# Mutating a minibinder against a VapC toxin

The target was a type II toxin-antitoxin system VapC family toxin from Moraxella boevrei.

Target sequence: MTGFLLDTNACILFLNGKSEPLQQKITQNLADIYLCDIVIMELFYGAYKSQHVAKNLAKVESFSKMFPILTFNEQIAKISGEIRANLAKQGTPIGAYDVLIASTALYYDKIVITHNVKEFSRVTPLAWQDWQMEN

Starting minibinder: MSAKEKKMKKIIKLLNFTVDGIENMVEDGNESKEEGIKLLKDKLENAKEQGVPEDHKLVKYAKAILKRFQQ

The two are predicted to dock like this:
Amino acid sequence: MTGFLLDTNACILFLNGKSEPLQQKITQNLADIYLCDIVIMELFYGAYKSQHVAKNLAKVESFSKMFPILTFNEQIAKISGEIRANLAKQGTPIGAYDVLIASTALYYDKIVITHNVKEFSRVTPLAWQDWQMEN
Amino acid sequence: MSAKEKKMKKIIKLLNFTVDGIENMVEDGNESKEEGIKLLKDKLENAKEQGVPEDHKLVKYAKAILKRFQQ
Repeated sequence: MTGFLLDTNACILFLNGKSEPLQQKITQNLADIYLCDIVIMELFYGAYKSQHVAKNLAKVESFSKMFPILTFNEQIAKISGEIRANLAKQGTPIGAYDVLIASTALYYDKIVITHNVKEFSRVTPLAWQDWQMEN
Repeated sequence: MSAKEKKMKKIIKLLNFTVDGIENMVEDGNESKEEGIKLLKDKLENAKEQGVPEDHKLVKYAKAILKRFQQ
């Protein structure tokens, strides 16, 4: 069964009303959209540092309730350690939170939705799609 | 509630997030009024394509913001 894990930047871009292709793909796939703990943490960070903290906290809470949340666990921590070590050996590290998002997607067998294709494509055998591209 | 009605309610809620987001981006100075106008017109067209009635509160909300940006 197909499932899509939105990365943090996809969530932010969507919430800001930017990218018609992204919005169309989200609405077309509503039943198969997931969030994860790491993405939620980053969205709350954005809300806490924003010009409108209370309003943006409420928005993040409301948005996060629309989709199932994939929870981090010890098995994902083990996967994350392996991925990070492998990327370091290849000389192609990615952001620490991106490793955790990728590991969550691998554990739960989800496709990562991201525009950061350069970094996420370094994680094998991660499935990913870029919904900000037309077509 | 039918599956079709549940999907429509989710679509409306998602569109409402995007309309609110465009307003905030323009008012906070993170987006131009010109681009905000374009984005809002796109959201109104999307709502129409999804079957949201022209008198729905989402449509009225978006149109009110659009009118304010065009002043």

All structures and effects on binding described here were computed, and none was measured.

Step 1. The binder mutations K6E and K10M left computed binding about level with the starting design. Position 6, in the binder's first helix, had no consistent target contact with either side chain. Methionine at position 10 lay against target L30 and M66, as lysine had, so this hydrophobic patch seemed to accept either long chain. Neither mutation was kept.

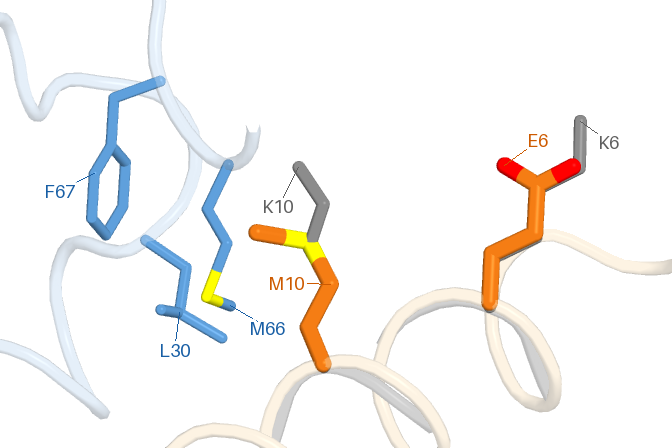
Binder mutations K10M and K6E with target L30, M66 and F67; in all close-ups the old side chain is gray, the new one orange and target residues blue. Here and below, any dashes link polar atoms that lie close in one sampled model; the text counts only contacts that most of the models share.

Step 2. With K7R and N24D, both in the first helix, computed binding went up. Binder K7 had only grazed target T27 and L30, whereas arginine hydrogen-bonded to the T27 backbone. Aspartate at position 24 turned a hydrogen bond with target K55 into a salt bridge and also touched target H52. A negative charge suits that lysine, although either mutation could have supplied the gain. This became the best design so far.

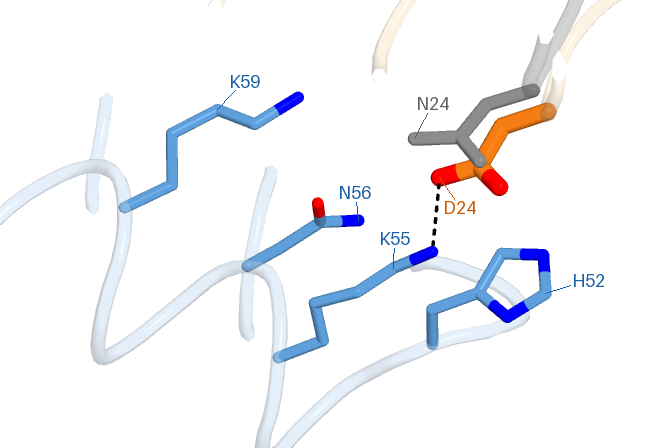
Binder N24D with target H52, K55, N56 and K59.

Step 3. A variant carrying T18V and D24N was predicted to bind far worse. Valine at position 18 stayed against target F14 but lost threonine's contact with target G17. Restoring asparagine at position 24 reduced the salt bridge with target K55 to a hydrogen bond and gave up target H52. The missing charge plausibly mattered, but its effect could not be separated from the valine's. Both mutations were discarded.

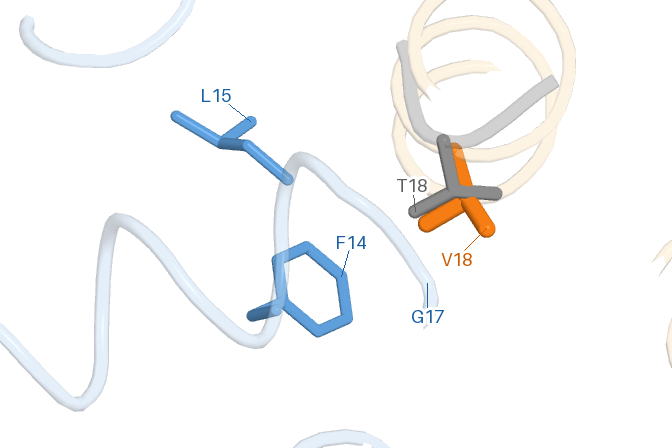
Binder T18V with target F14, L15 and G17.

Step 4. L14P, F17Y, D28Y and L39F together underperformed badly in silico, and the binder could not be placed reliably on the target. Previously, binder L14 had nestled against target F14, F63, M66 and F67, with binder F17 covering the adjoining surface. Proline lacks a backbone amide hydrogen and tends to break helices, making L14P a likely culprit, though it was not tested alone. The set was dropped.

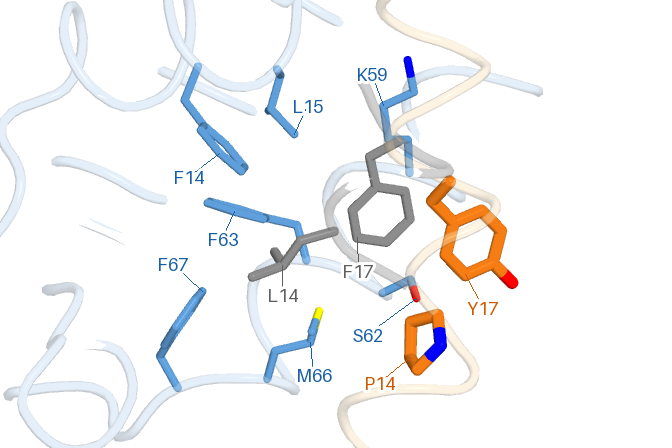
Binder F17Y and L14P, laid onto the earlier design's pose, with target F14, L15, K59, S62, F63, M66 and F67.

Step 5. M25Q and N46F raised computed binding. Glutamine at position 25 kept methionine's contact with target N16 but not with K18. In the binder's second helix, phenylalanine at position 46 traded a hydrogen bond to target Q23 for packing against Q23 and T27. A ring can cover the nonpolar parts of such polar side chains, which may explain the pair's gain. The variant took over as the best design so far.

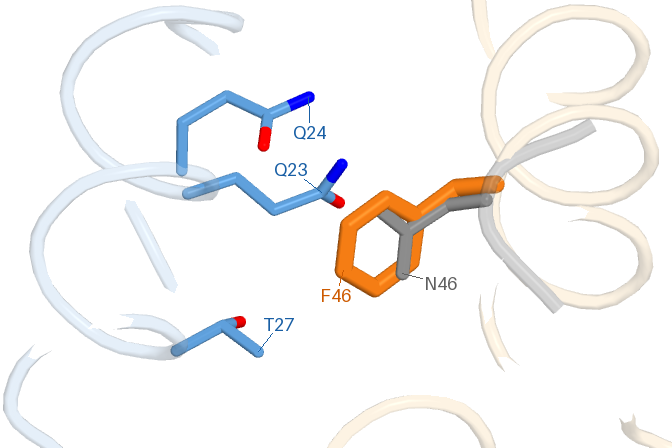
Binder N46F with target Q23, Q24 and T27.

Step 6. Introducing T18G and R68E made little difference to predicted binding. Binder T18 had rested on target F14, L15 and G17, which glycine only brushed. Position 68, in the third helix, had no stable contact before or after. The threonine side chain therefore appeared dispensable in this setting, despite lying in the interface. Neither change was carried forward.

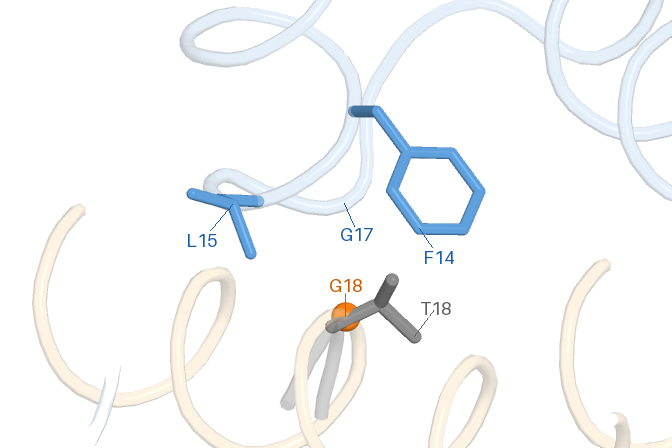
Binder T18G with target F14, L15 and G17.

Step 7. Computed binding went down with E31R and Q50N. Binder E31, in the loop after the first helix, had formed a salt bridge with target K18. Arginine found a hydrogen bond to the backbone of target N16 but put a positive charge beside that lysine. Since position 50 hardly reached target T27 with either residue, the charge reversal was the likelier cause. The pair was rejected.

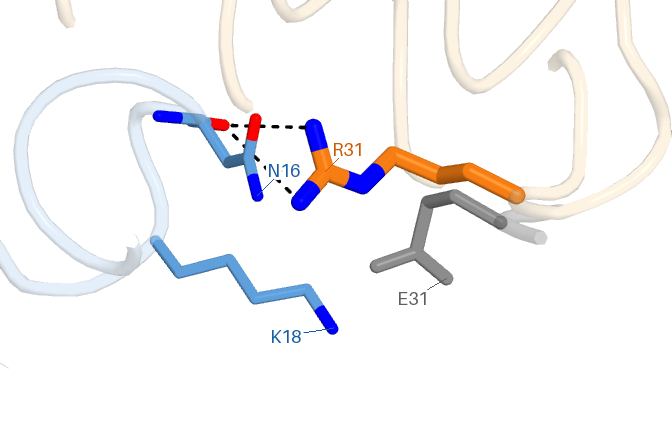
Binder E31R with target N16 and K18.

Step 8. The I22L and D28Y variant performed about as well in silico as the best design so far. Binder position 22 exchanged its contact with target G17 for a hydrogen bond between its backbone and that of target N16. Tyrosine at position 28 hydrogen-bonded to target H52, as aspartate had, but no longer touched Q51. This histidine seemed to accept either partner, and gains and losses elsewhere may have cancelled. The mutations were not retained.

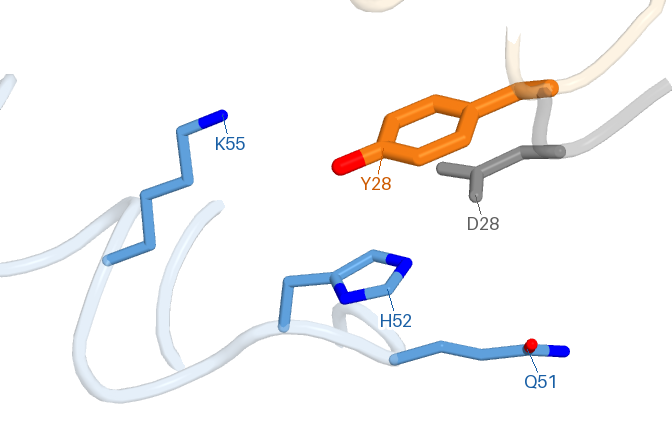
Binder D28Y with target Q51, H52 and K55.

Step 9. Combining L14R, Q25K, E31R and F46L lowered computed binding sharply and left no trustworthy model of the complex. Arginine replaced the leucine that had faced hydrophobic target F14, F63 and M66. Positions 25 and 31 brought positive charges near target K18, and position 46 lost the ring that had covered target Q23 and T27. Any of these could have contributed, and all were discarded.

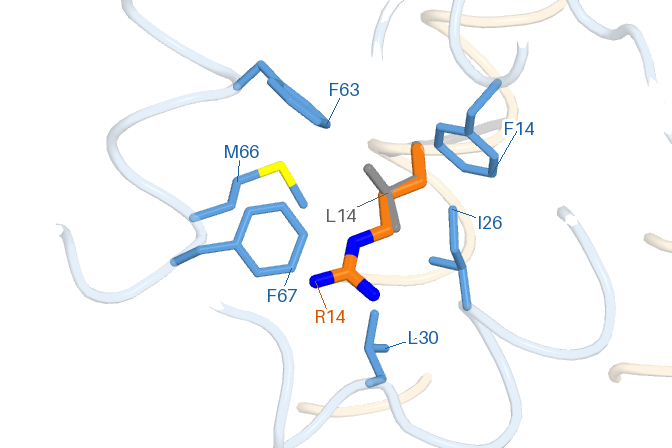
Binder L14R, laid onto the earlier design's pose, with target F14, I26, L30, F63, M66 and F67.

Step 10. With K13R and L14M, the binder was predicted to bind worse. Arginine at position 13 reproduced lysine's hydrogen bond to target S62 and its contact with M66. Methionine at position 14 kept target F14 and M66 but reached I26 and L30 in place of F63. The shift suggested that shape mattered here as well as hydrophobicity, though the arginine could not be ruled out. Neither was kept.

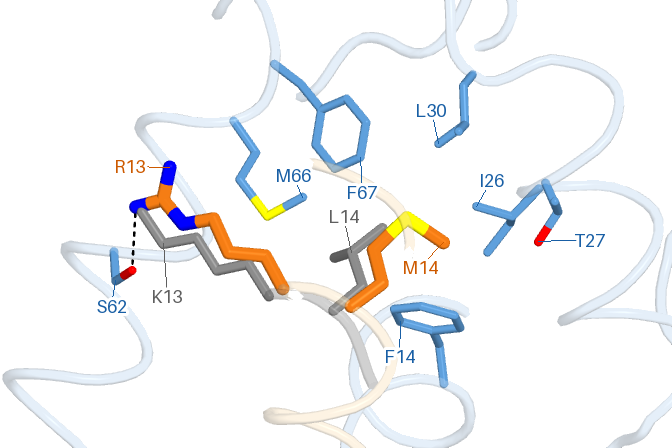
Binder L14M and K13R with target F14, I26, T27, L30, S62, M66 and F67.

Step 11. L14F, D20A, D24E and F46Y sent computed binding far down, with no dependable binding geometry. Alanine could not replace the salt bridges from binder D20 to target K55 and K59, and phenylalanine may have been too bulky for leucine's place against target F14, F63 and M66. The milder changes at positions 24 and 46 could not be judged separately. The best design so far stood.

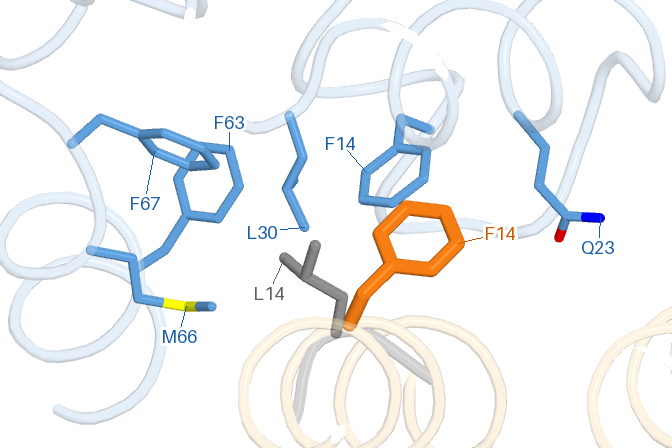
Binder L14F, laid onto the earlier design's pose, with target F14, Q23, L30, F63, M66 and F67.

Step 12. A design with K10M, I22V, K38R and D42H outperformed the best design so far in silico. Binder M10 still lay on target L30 and M66, though without lysine's hydrogen bond to the M66 backbone, and binder V22 still touched target G17. In the second helix, positions 38 and 42 had lacked consistent contacts; now arginine formed a salt bridge with target E20 and histidine rested against it. Binder Q25 and the backbone of binder N30 also gained hydrogen bonds to target K18. Replacing an acid near target E20 and adding a countercharge was a plausible source of the gain, but none of the mutations was isolated. All were carried forward.

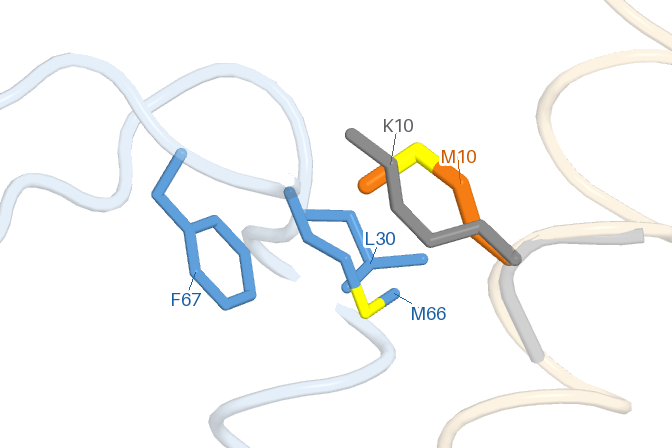
Binder K10M with target L30, M66 and F67.

Step 13. Predicted binding fell steeply with L14I, F17N, T18G and D20E. Isoleucine at position 14 lost target F63 and F67. Binder F17 had spanned target L15, K59, S62, F63 and M66, while the smaller, polar asparagine only skimmed L15 and M66. Glycine at position 18 made faint contacts, and glutamate at position 20 lost the salt bridges to target K55 and K59 despite keeping the charge. Packing and charge pairing had weakened together, and the variant was dropped.

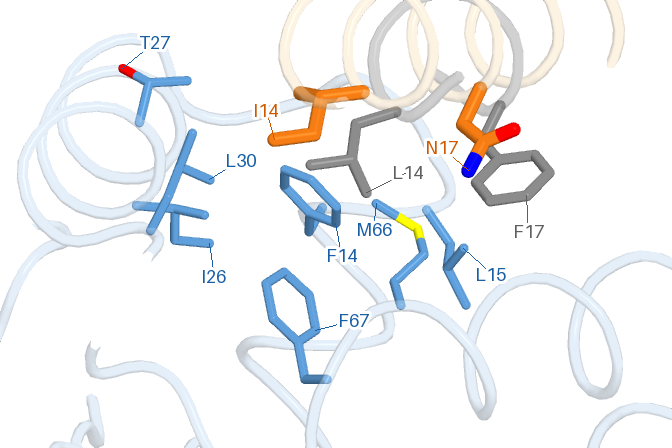
Binder L14I and F17N with target F14, L15, I26, T27, L30, M66 and F67.

Step 14. The pair L14H and F46W was predicted to bind much worse. Histidine at position 14 kept target F14 and hydrogen-bonded to Q23, but left F63, M66 and F67. Tryptophan at position 46 hydrogen-bonded to target T27 while losing contact with Q23. The new polar bonds apparently did not make up for the lost packing, so neither mutation was adopted.

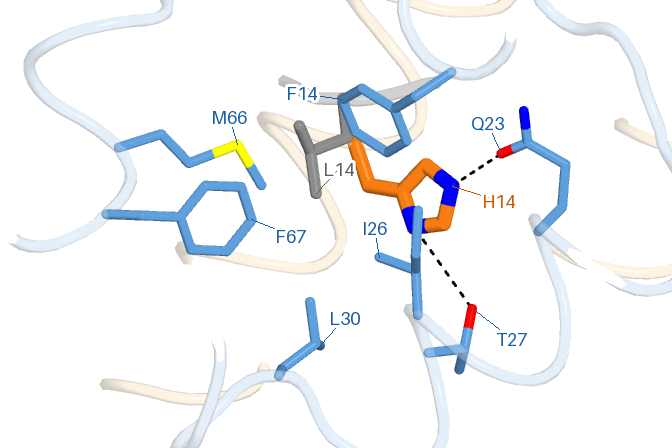
Binder L14H with target F14, Q23, I26, T27, L30, M66 and F67.

Step 15. K13I, L14Y, V22A and E31D underperformed by a wide margin in silico. Like histidine, tyrosine at position 14 hydrogen-bonded to target Q23 and abandoned F63, M66 and F67. Isoleucine at position 13 could not hydrogen-bond to target S62, and alanine at position 22 fell short of target G17. Binder D31 did preserve the salt bridge with target K18, which pointed toward the other changes as the cause. The set was rejected.

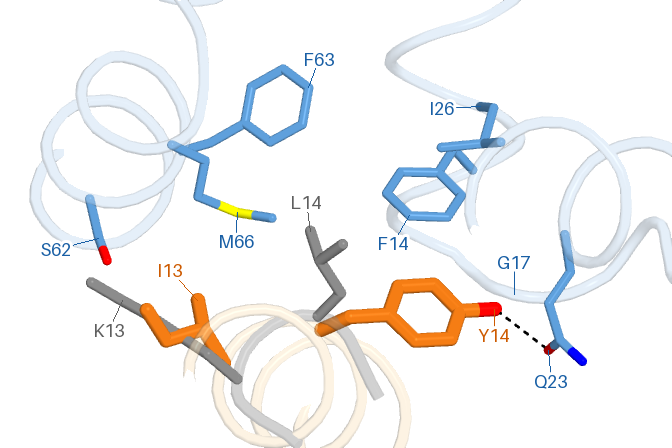
Binder L14Y and K13I with target F14, G17, Q23, I26, S62, F63 and M66.

Step 16. After D20N and K43P, computed binding was far lower. Asparagine at position 20 offered a hydrogen bond to target K59 in place of salt bridges to K55 and K59. Binder K43 had hydrogen-bonded to target Q23 and the G17 backbone; proline did neither and may also have distorted the second helix. Either loss could have accounted for the drop, and both mutations were left behind.

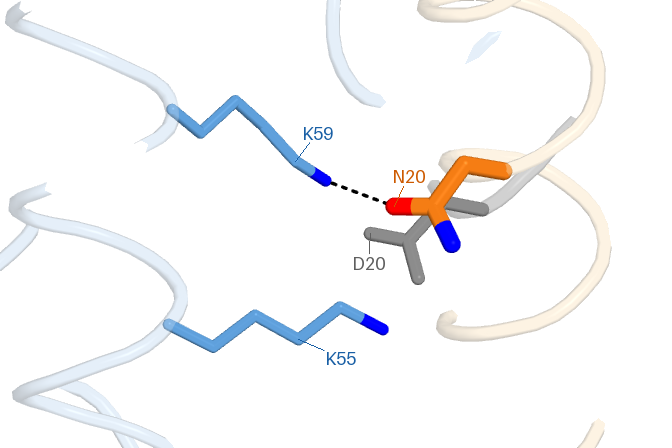
Binder D20N with target K55 and K59.

Step 17. The mutations M10E, E31R, L39F and K43Q produced a large fall in predicted binding. Glutamate at position 10 kept target M66 but lost L30, and binder R31 again set a like charge beside target K18. Phenylalanine at position 39 touched target G17 rather than K18. Binder Q43 retained the hydrogen bond to target Q23 but not the one to the G17 backbone. The damage may have been spread over several sites, and none of the changes was kept.

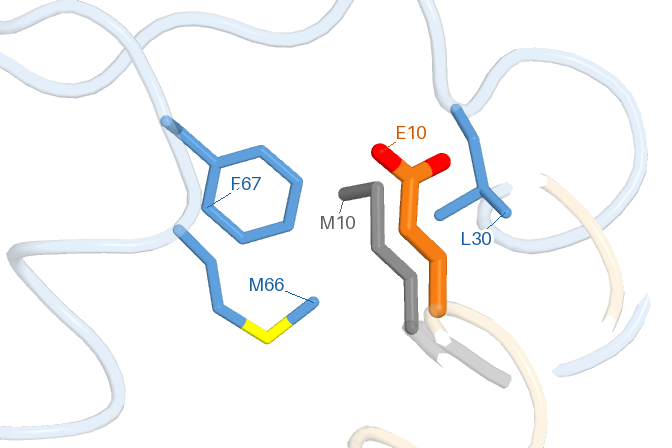
Binder M10E with target L30, M66 and F67.

Step 18. With R7K, F17Y, K43E and F46L, computed binding declined. Binder K7 lost arginine's hydrogen bond to the target T27 backbone, binder E43 lost target G17, and binder L46 touched target Q23 but not T27. Tyrosine at position 17 preserved most of phenylalanine's packing and hydrogen-bonded to target S62, while binder K13 lost its own bond to that serine. The ring seemed accommodated, so the other losses may have mattered more. The variant was not adopted.

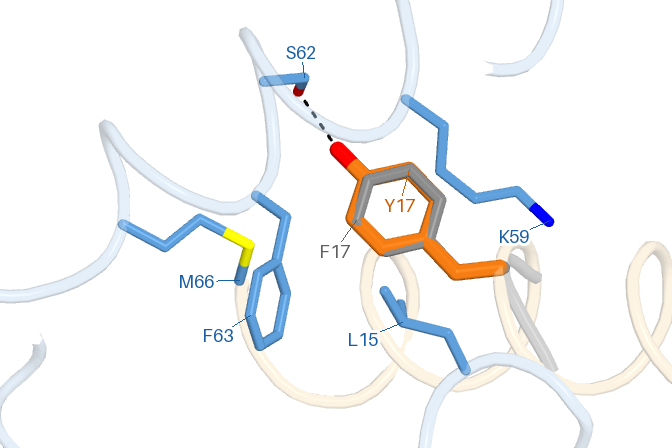
Binder F17Y with target L15, K59, S62, F63 and M66.

The best design overall came from step 12 and carried K7R, K10M, I22V, N24D, M25Q, K38R, D42H and N46F. It was predicted to bind far better than the starting design, with a confidently modelled interface.

Final minibinder: MSAKEKRMKMIIKLLNFTVDGVEDQVEDGNESKEEGIRLLKHKLEFAKEQGVPEDHKLVKYAKAILKRFQQ

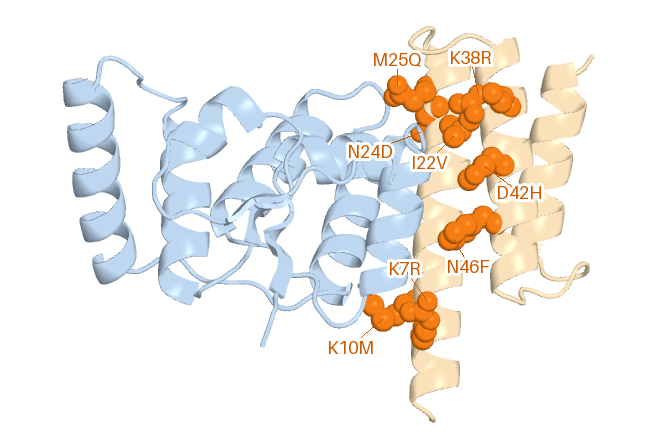
The whole final complex, with the target pale blue, the binder pale orange and side chains that differ from the start as orange spheres.

For this target, the predictions favored a hydrophobic center on the binder's first helix: leucine at position 14 against target F14, F63, M66 and F67, and an aromatic ring at position 17 across target L15, F63 and M66. Every variant that replaced binder L14 fared worse in silico, although each carried other mutations too. Binder positions 18 and 28 appeared more forgiving, and position 10 accepted lysine or methionine.

Around that center, the predictions favored complementary charges: aspartates at binder positions 20 and 24 for target K55 and K59, an acid at position 31 for target K18, and arginine at position 38, with histidine at 42, for target E20. The preferred design also used binder R7 and K43 to hydrogen-bond to the target backbone, binder K13 to reach target S62, and binder F46 to cover target Q23 and T27. The results argued against proline in the contacting helices, polar or bulky residues at binder position 14, a small polar residue at 17, neutralizing or lengthening binder D20, and a positive charge at 31 facing target K18.